Shaping a nanobody against a TIGR02391 family protein

An arginine on a loop of the target, a TIGR02391 family protein from Eggerthella, reaches both the framework and CDR3 of the nanobody studied here. Beside it lies a helix that offers a lysine, a glutamine and a methionine. All structures and outcomes below are computed predictions, and none comes from a binding experiment.

Target sequence: MVAFELFAIAHNLNAELSTLGITSKEAENDSSLYDHLIVNESLREKTRELYFDGHYTRVIEEAFKLIDNLVKEKASIAPSSSLTGSKLMQMAFSRERPLLRLNQGSSASEADEQLGYMQLFAGCMTGVRNPRAHDANWKDSKMQALQLLVFAEHLIEKVEMAQINEL

Starting nanobody: QVQLVESGGGLVQAGGSLRLSCTASGYTFNFDDMAWYRQAPGKERELVAAIFTDGRTKYADSVKGRFTISRDNTKNTVSLQMDSLKPEDTAVYYCNAIIFDTERLTEEEFWGQGTQVTVSS

In silico complex, binder last:
Amino acid sequence: MVAFELFAIAHNLNAELSTLGITSKEAENDSSLYDHLIVNESLREKTRELYFDGHYTRVIEEAFKLIDNLVKEKASIAPSSSLTGSKLMQMAFSRERPLLRLNQGSSASEADEQLGYMQLFAGCMTGVRNPRAHDANWKDSKMQALQLLVFAEHLIEKVEMAQINEL
Amino acid sequence: QVQLVESGGGLVQAGGSLRLSCTASGYTFNFDDMAWYRQAPGKERELVAAIFTDGRTKYADSVKGRFTISRDNTKNTVSLQMDSLKPEDTAVYYCNAIIFDTERLTEEEFWGQGTQVTVSS
């Protein structure tokens, strides 16, 4: 009698779960895109759980806060420094007196790269990070988060490859 | 029109000291980065010391421990204290400043005329 009741309960519960559409396969399919495209360990540590939990605006904000912190760290600027965001990026990647050099500065194309990436870093703080940090109602899709995470990984690679500009 | 004006250069014996000063004339600006450069005859202009927006400093290896850069933002002044001077420090010293334009994402750079420092042996 008890065994029949336990089987009946288990069967009904399994059927109810199936009708609610609760499966792990949909989560596994989504994981292959993120895990395929986002390979930087620091970025994964900050964003993977948030991404799979569906917190897309927070994912993007955290990715670009990580970039701000990595630039501070590599340029030896204290984490407590009030220097952050667009001004930080302009000082760090300055064309004239950089703290972080993206190339040797030996050609017009290399000068363009240094200036252009400074503008990309600074513009991302203003256009990507700040709206999401300051507007609690900002919403992003899964696809927007993945696109911006791929871009964030590219920018992180630039920071990691940069040379500290010693005098 | 912003002009940077250097003062404090001159002739000094080896082992001596000089203090260079640089002040913006006219309009008051909050410069972001300020620096001292020097150029000896027949040589390229080189960075000597910089003081950044956050107050941190960097020095050329040849002057570390002997030179000290400082700024006074209320007077918009940058100074270079030069101690234990060597004949190799003989050069024209130039004041430099940068303003970061956060709206245009550009830099605006300003230079002084230079002041001569001569260190005799």

Numbering runs sequentially along each chain and follows no antibody scheme. The arginine is target R97, which hydrogen bonds to binder Y37 and N96. On the helix, binder F100 lies against target K87, Q90 and M91 and reaches the adjoining S94, while binder D32 forms a salt bridge with target K87. Mutations are always in the binder. Each mutant is compared with the parent sequence, the leading design at that point, and replaces it only by ranking better.

The first mutant, L to Y at position 105, ranks about level with the parent sequence. This CDR3 residue keeps its backbone hydrogen bond to target Q119 and its packing against Q119 and A122, while the tyrosine also reaches target G123 and hydrogen bonds to T126. Binder F100 loses contact with target K87, which may offset the gain.

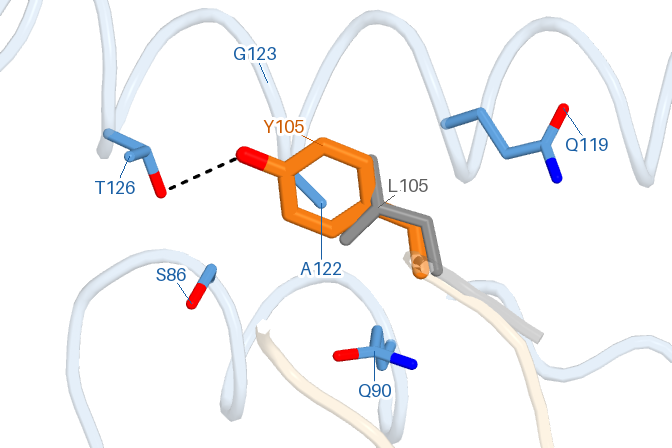
L to Y at position 105, with the old side chain gray, the new one orange, and target residues including Q119, A122, G123 and T126 blue. These views use one predicted model apiece and draw its polar contacts as dashes; the text counts only contacts that most of the models share.

Combining D to L at position 32 with T to E at position 106 ranks far worse. No reliable bound arrangement emerges. Leucine in CDR1 cannot keep the salt bridge to target K87, and glutamate adds charge where the CDR3 backbone bonds to target Q90. Either mutation could be responsible.

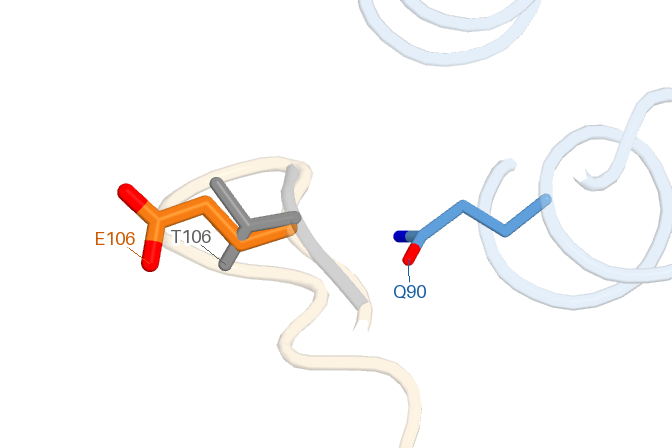
T to E at position 106, beside target Q90.

With T to E at position 53 and Y to M at position 59, both in CDR2, predicted affinity is essentially unchanged. The threonine only grazes target L83 and M91, whereas glutamate forms a salt bridge with target K87. Position 59 stays at the fringe of target L167. Binder D33 gains a salt bridge to target R97, but binder R56 and K58 lose hydrogen bonds to the target backbone at A75 and N165, so gains and losses may cancel.

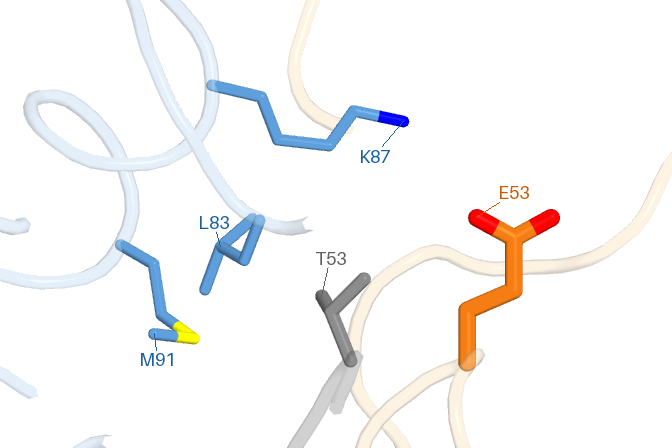
T to E at position 53, with target L83, K87 and M91.

The calculation is similarly indifferent to T to I at position 53. Isoleucine merely brushes target M91, so its added hydrophobic surface seems to go largely unused.

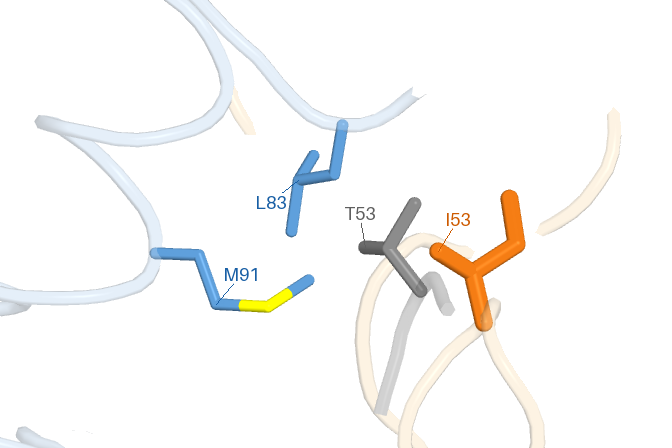
T to I at position 53, near target L83 and M91.

Mutating F to S at position 100 makes predicted affinity far lower. The nanobody can no longer be placed with confidence. In the parent sequence, this CDR3 ring spans target K87, Q90, M91 and S94, a surface that a small polar serine presumably cannot cover.

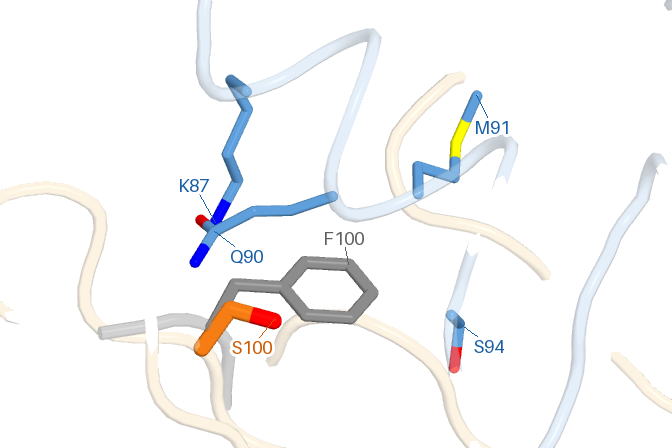
F to S at position 100, with target K87, Q90, M91 and S94.

The mutant with I to L at position 98 and E to Q at position 107 ranks better. In CDR3, leucine keeps the contact with target R97 and extends to E96. Glutamine removes a negative charge near target E96 and still hydrogen bonds to S94. It trades bonds to the target backbone at R95 and E96 for one at Q90, and meets target M118. Better packing and less repulsion are both plausible causes, and the two mutations enter the parent sequence together.

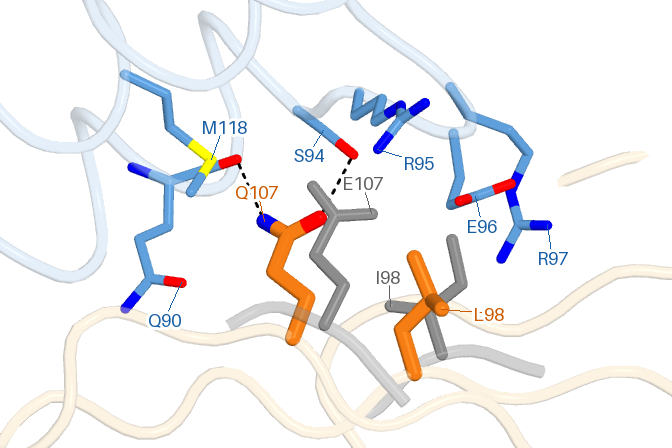
E to Q at position 107 and I to L at position 98, with target Q90, S94, R95, E96, R97 and M118.

A to T at position 50 together with F to W at position 100 leaves the ranking about where it is. Threonine in CDR2 rests against target R97, which alanine scarcely reaches, but binder F52 loses its own contact there. Tryptophan keeps target Q90 and M91 and adds K87, suggesting that position 100 has room for a larger aromatic ring.

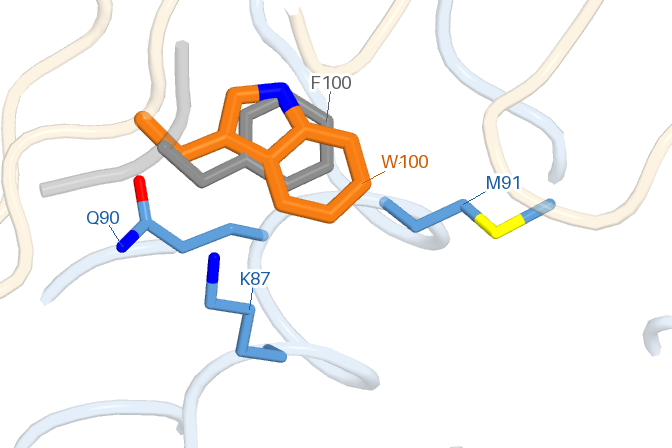
F to W at position 100, with target K87, Q90 and M91.

The next mutant carries F to L at position 52, F to N at position 100, D to Y at position 101 and T to L at position 106, and it is strongly disfavored. It yields no trustworthy complex. Gone are the CDR2 ring that meets target M91, R97 and L99 and the CDR3 ring over target Q90 and M91. The earlier serine mutant makes position 100 a suspect, although the other mutations may contribute.

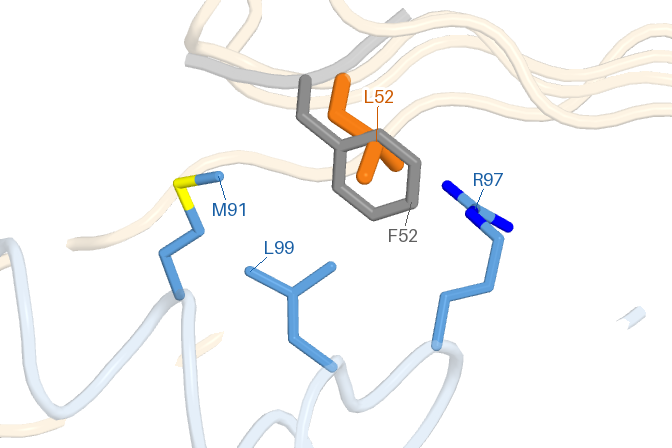
F to L at position 52, with target M91, R97 and L99.

On its own, F to L at position 100 ranks far worse. Leucine still touches target Q90 and M91, so its own contacts do not explain the drop, though binder F52 loses target R97 and binder T102 loses target S86. Taken with the serine, asparagine and tryptophan mutants, this suggests that the site needs a broad, flat ring and that hydrophobicity alone is insufficient.

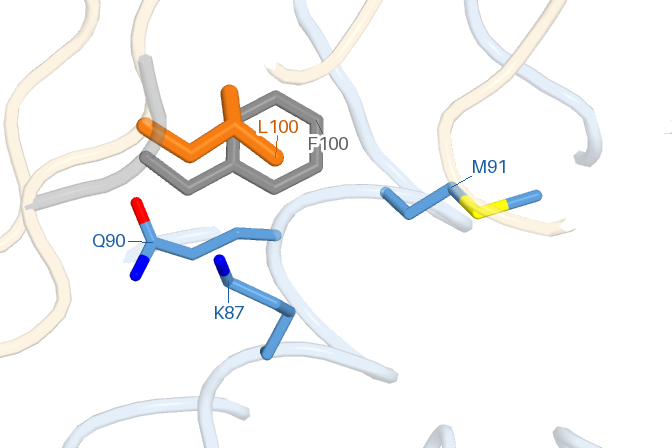
F to L at position 100, with target K87, Q90 and M91.

Predicted affinity hardly moves with T to V at position 53, R to V at position 104, L to I at position 105 and Q to E at position 107. Binder V53 settles against target L83 and M91, binder I105 adds packing with target Q119, and position 104 has no lasting contact either way. Glutamate regains the target backbone at R95 and E96, but gives up Q90 and M118 and brings back the like charge near E96. These exchanges may balance out, and the parent sequence stays.

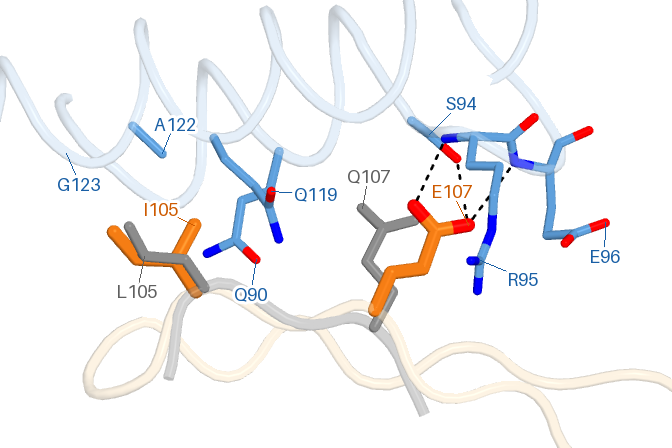
Q to E at position 107 and L to I at position 105, with target S94, R95, E96, Q119 and A122.

A to P at position 35 is heavily disfavored by the calculation. Alanine in CDR1 sits against target R97, and with proline no dependable binding mode is found. Proline lacks a backbone amide hydrogen and restricts the chain, so it may distort the strand that supports this contact.

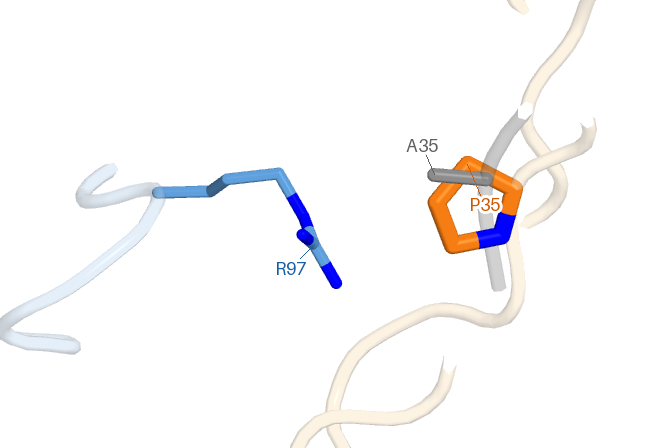
A to P at position 35, beside target R97.

Pairing D to V at position 54 with E to D at position 109 gives a much lower predicted affinity. Position 54 in CDR2 shifts from target M91 to L83, while the shorter acid in CDR3 withdraws from target E96. Binder R56 and D101 lose their hydrogen bonds to target S76 and Q90, respectively. Those losses may outweigh any relief of repulsion, but neither mutation can be blamed alone.

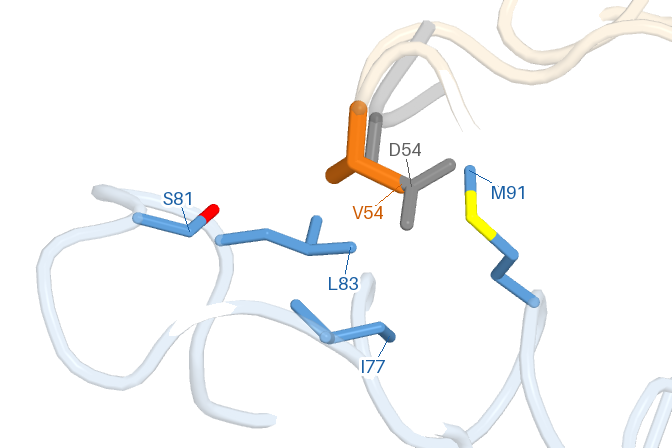
D to V at position 54, with target I77, S81, L83 and M91.

T to L at position 53 ranks better and joins the parent sequence. Where threonine makes only glancing contact, leucine nestles against target L83, K87 and M91, although binder R56 loses its bond to the backbone of target S76. Mutants with glutamate, isoleucine or valine here bring no gain, so shape probably matters along with hydrophobicity. Leucine branches farther from the backbone than isoleucine or valine, which may let it span the whole patch.

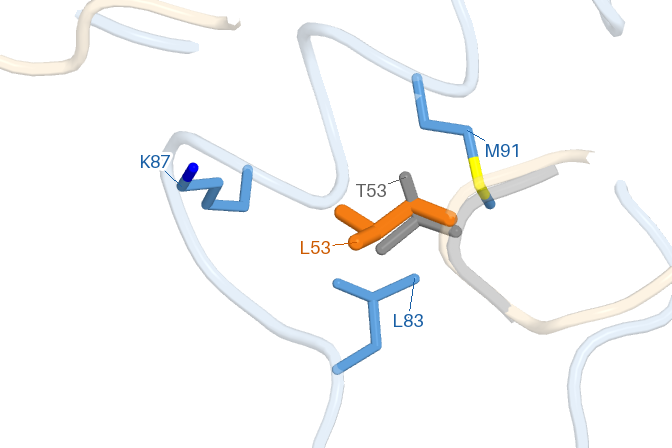
T to L at position 53, with target L83, K87 and M91.

With L to I at position 105, Q to E at position 107, E to D at position 108 and E to A at position 109, predicted affinity is higher. All four CDR3 mutations pass into the parent sequence. Isoleucine adds target M118 to the contacts with Q119 and A122. Glutamate leaves target Q90 and M118 and bonds to the backbone of both R95 and E96. Binder D108 and A109 make no stable contact, but alanine removes a negative charge near target E96.

The same mutations at positions 105 and 107 appear in an earlier mutant that ranks level. Removing the charge at 109 may make binder E107 easier to accommodate, but other positions also differ, so this remains an inference.

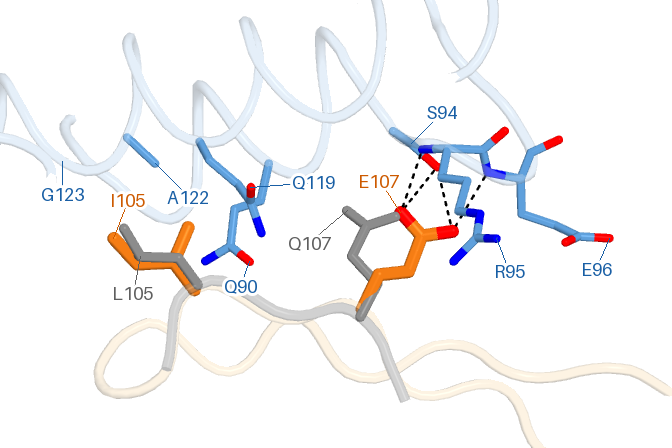
Q to E at position 107 and L to I at position 105, with target Q90, S94, R95, E96, Q119 and A122.

A mutant bearing R to P at position 56, K to Y at position 58, Y to L at position 59 and T to I at position 106 ranks far worse. Proline forfeits the hydrogen bonds to the target backbone at A75 and S76. Tyrosine lies against target L99 and L167 but loses the bond to N165. Position 59 drifts clear of the target, while position 106 keeps its backbone bond to target Q90. Binder L53 also leaves target K87 and M91, suggesting that much of CDR2 is unseated.

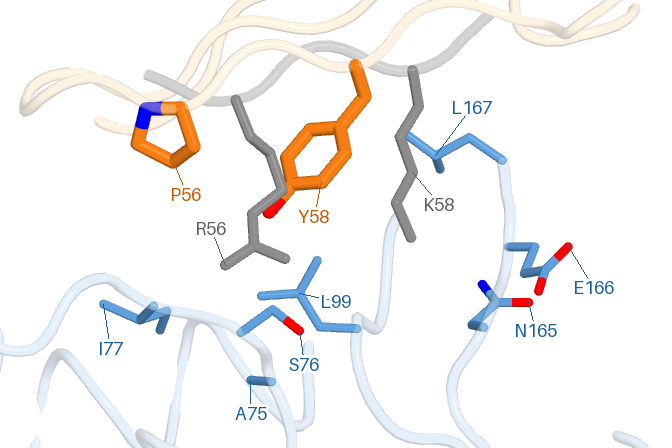
K to Y at position 58 and R to P at position 56, with target A75, S76, L99, N165 and L167.

F to E at position 52, K to I at position 58, D to N at position 101 and I to N at position 105 together lower predicted affinity sharply. Position 52 moves from target L99 to M91, putting a charge against a nonpolar side chain. Isoleucine keeps target L167 but cannot replace the lysine's bond to N165. Binder N101 retains the backbone bond to target Q90, while N105 exchanges target M118 and Q119 for a hydrogen bond to S86. Lost hydrophobic packing is a likely cause, though no single mutation is isolated.

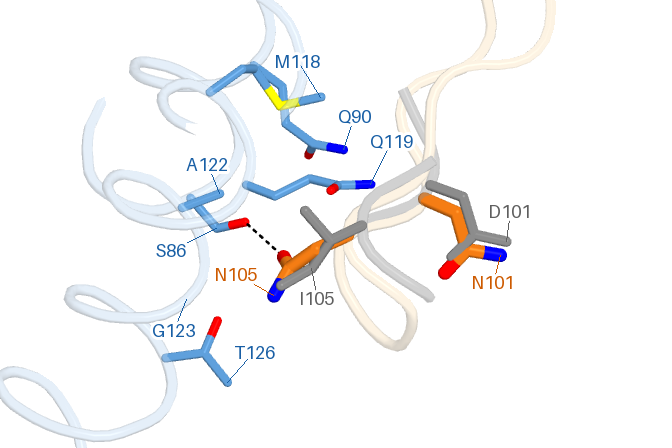
I to N at position 105 and D to N at position 101, with target S86, Q90, M118, Q119 and A122.

The best design overall carries T to L at position 53, I to L at position 98, L to I at position 105, E to D at position 108 and E to A at position 109, with position 107 back at its original glutamate. It ranks far better than the starting nanobody, and its interface is predicted with confidence.

Final nanobody: QVQLVESGGGLVQAGGSLRLSCTASGYTFNFDDMAWYRQAPGKERELVAAIFLDGRTKYADSVKGRFTISRDNTKNTVSLQMDSLKPEDTAVYYCNALIFDTERITEDAFWGQGTQVTVSS

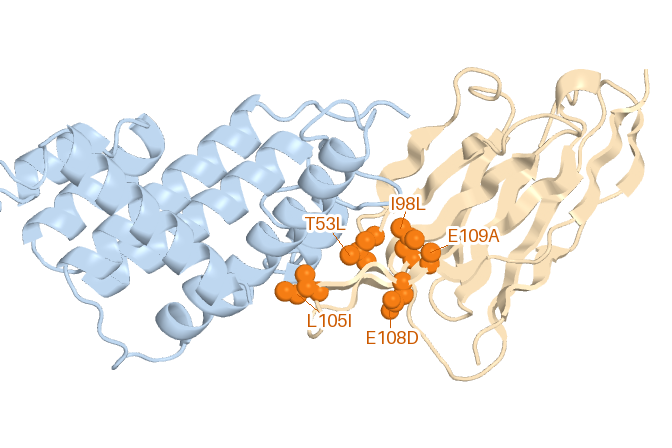
The whole final complex, with the target pale blue, the binder pale orange, and side chains that differ from the start as orange spheres.

Against this target, the predictions favor an aromatic ring at binder position 100, over target K87, Q90 and M91, and a leucine at position 53, against target L83, K87 and M91. Single mutations support both preferences. The favored design also surrounds target R97 with binder A35, Y37, N96 and L98, and it keeps binder D32 paired with target K87.

With less certainty, since the evidence comes from combined mutations, the predictions favor hydrophobic side chains at binder positions 52 and 105, long hydrogen bond donors at 56 and 58, glutamate or glutamine at 107, and less negative charge around target E96. They disfavor a small or aliphatic residue at 100, proline at 35, and combinations that strip CDR2 of its aromatic ring or its bonds to the target backbone.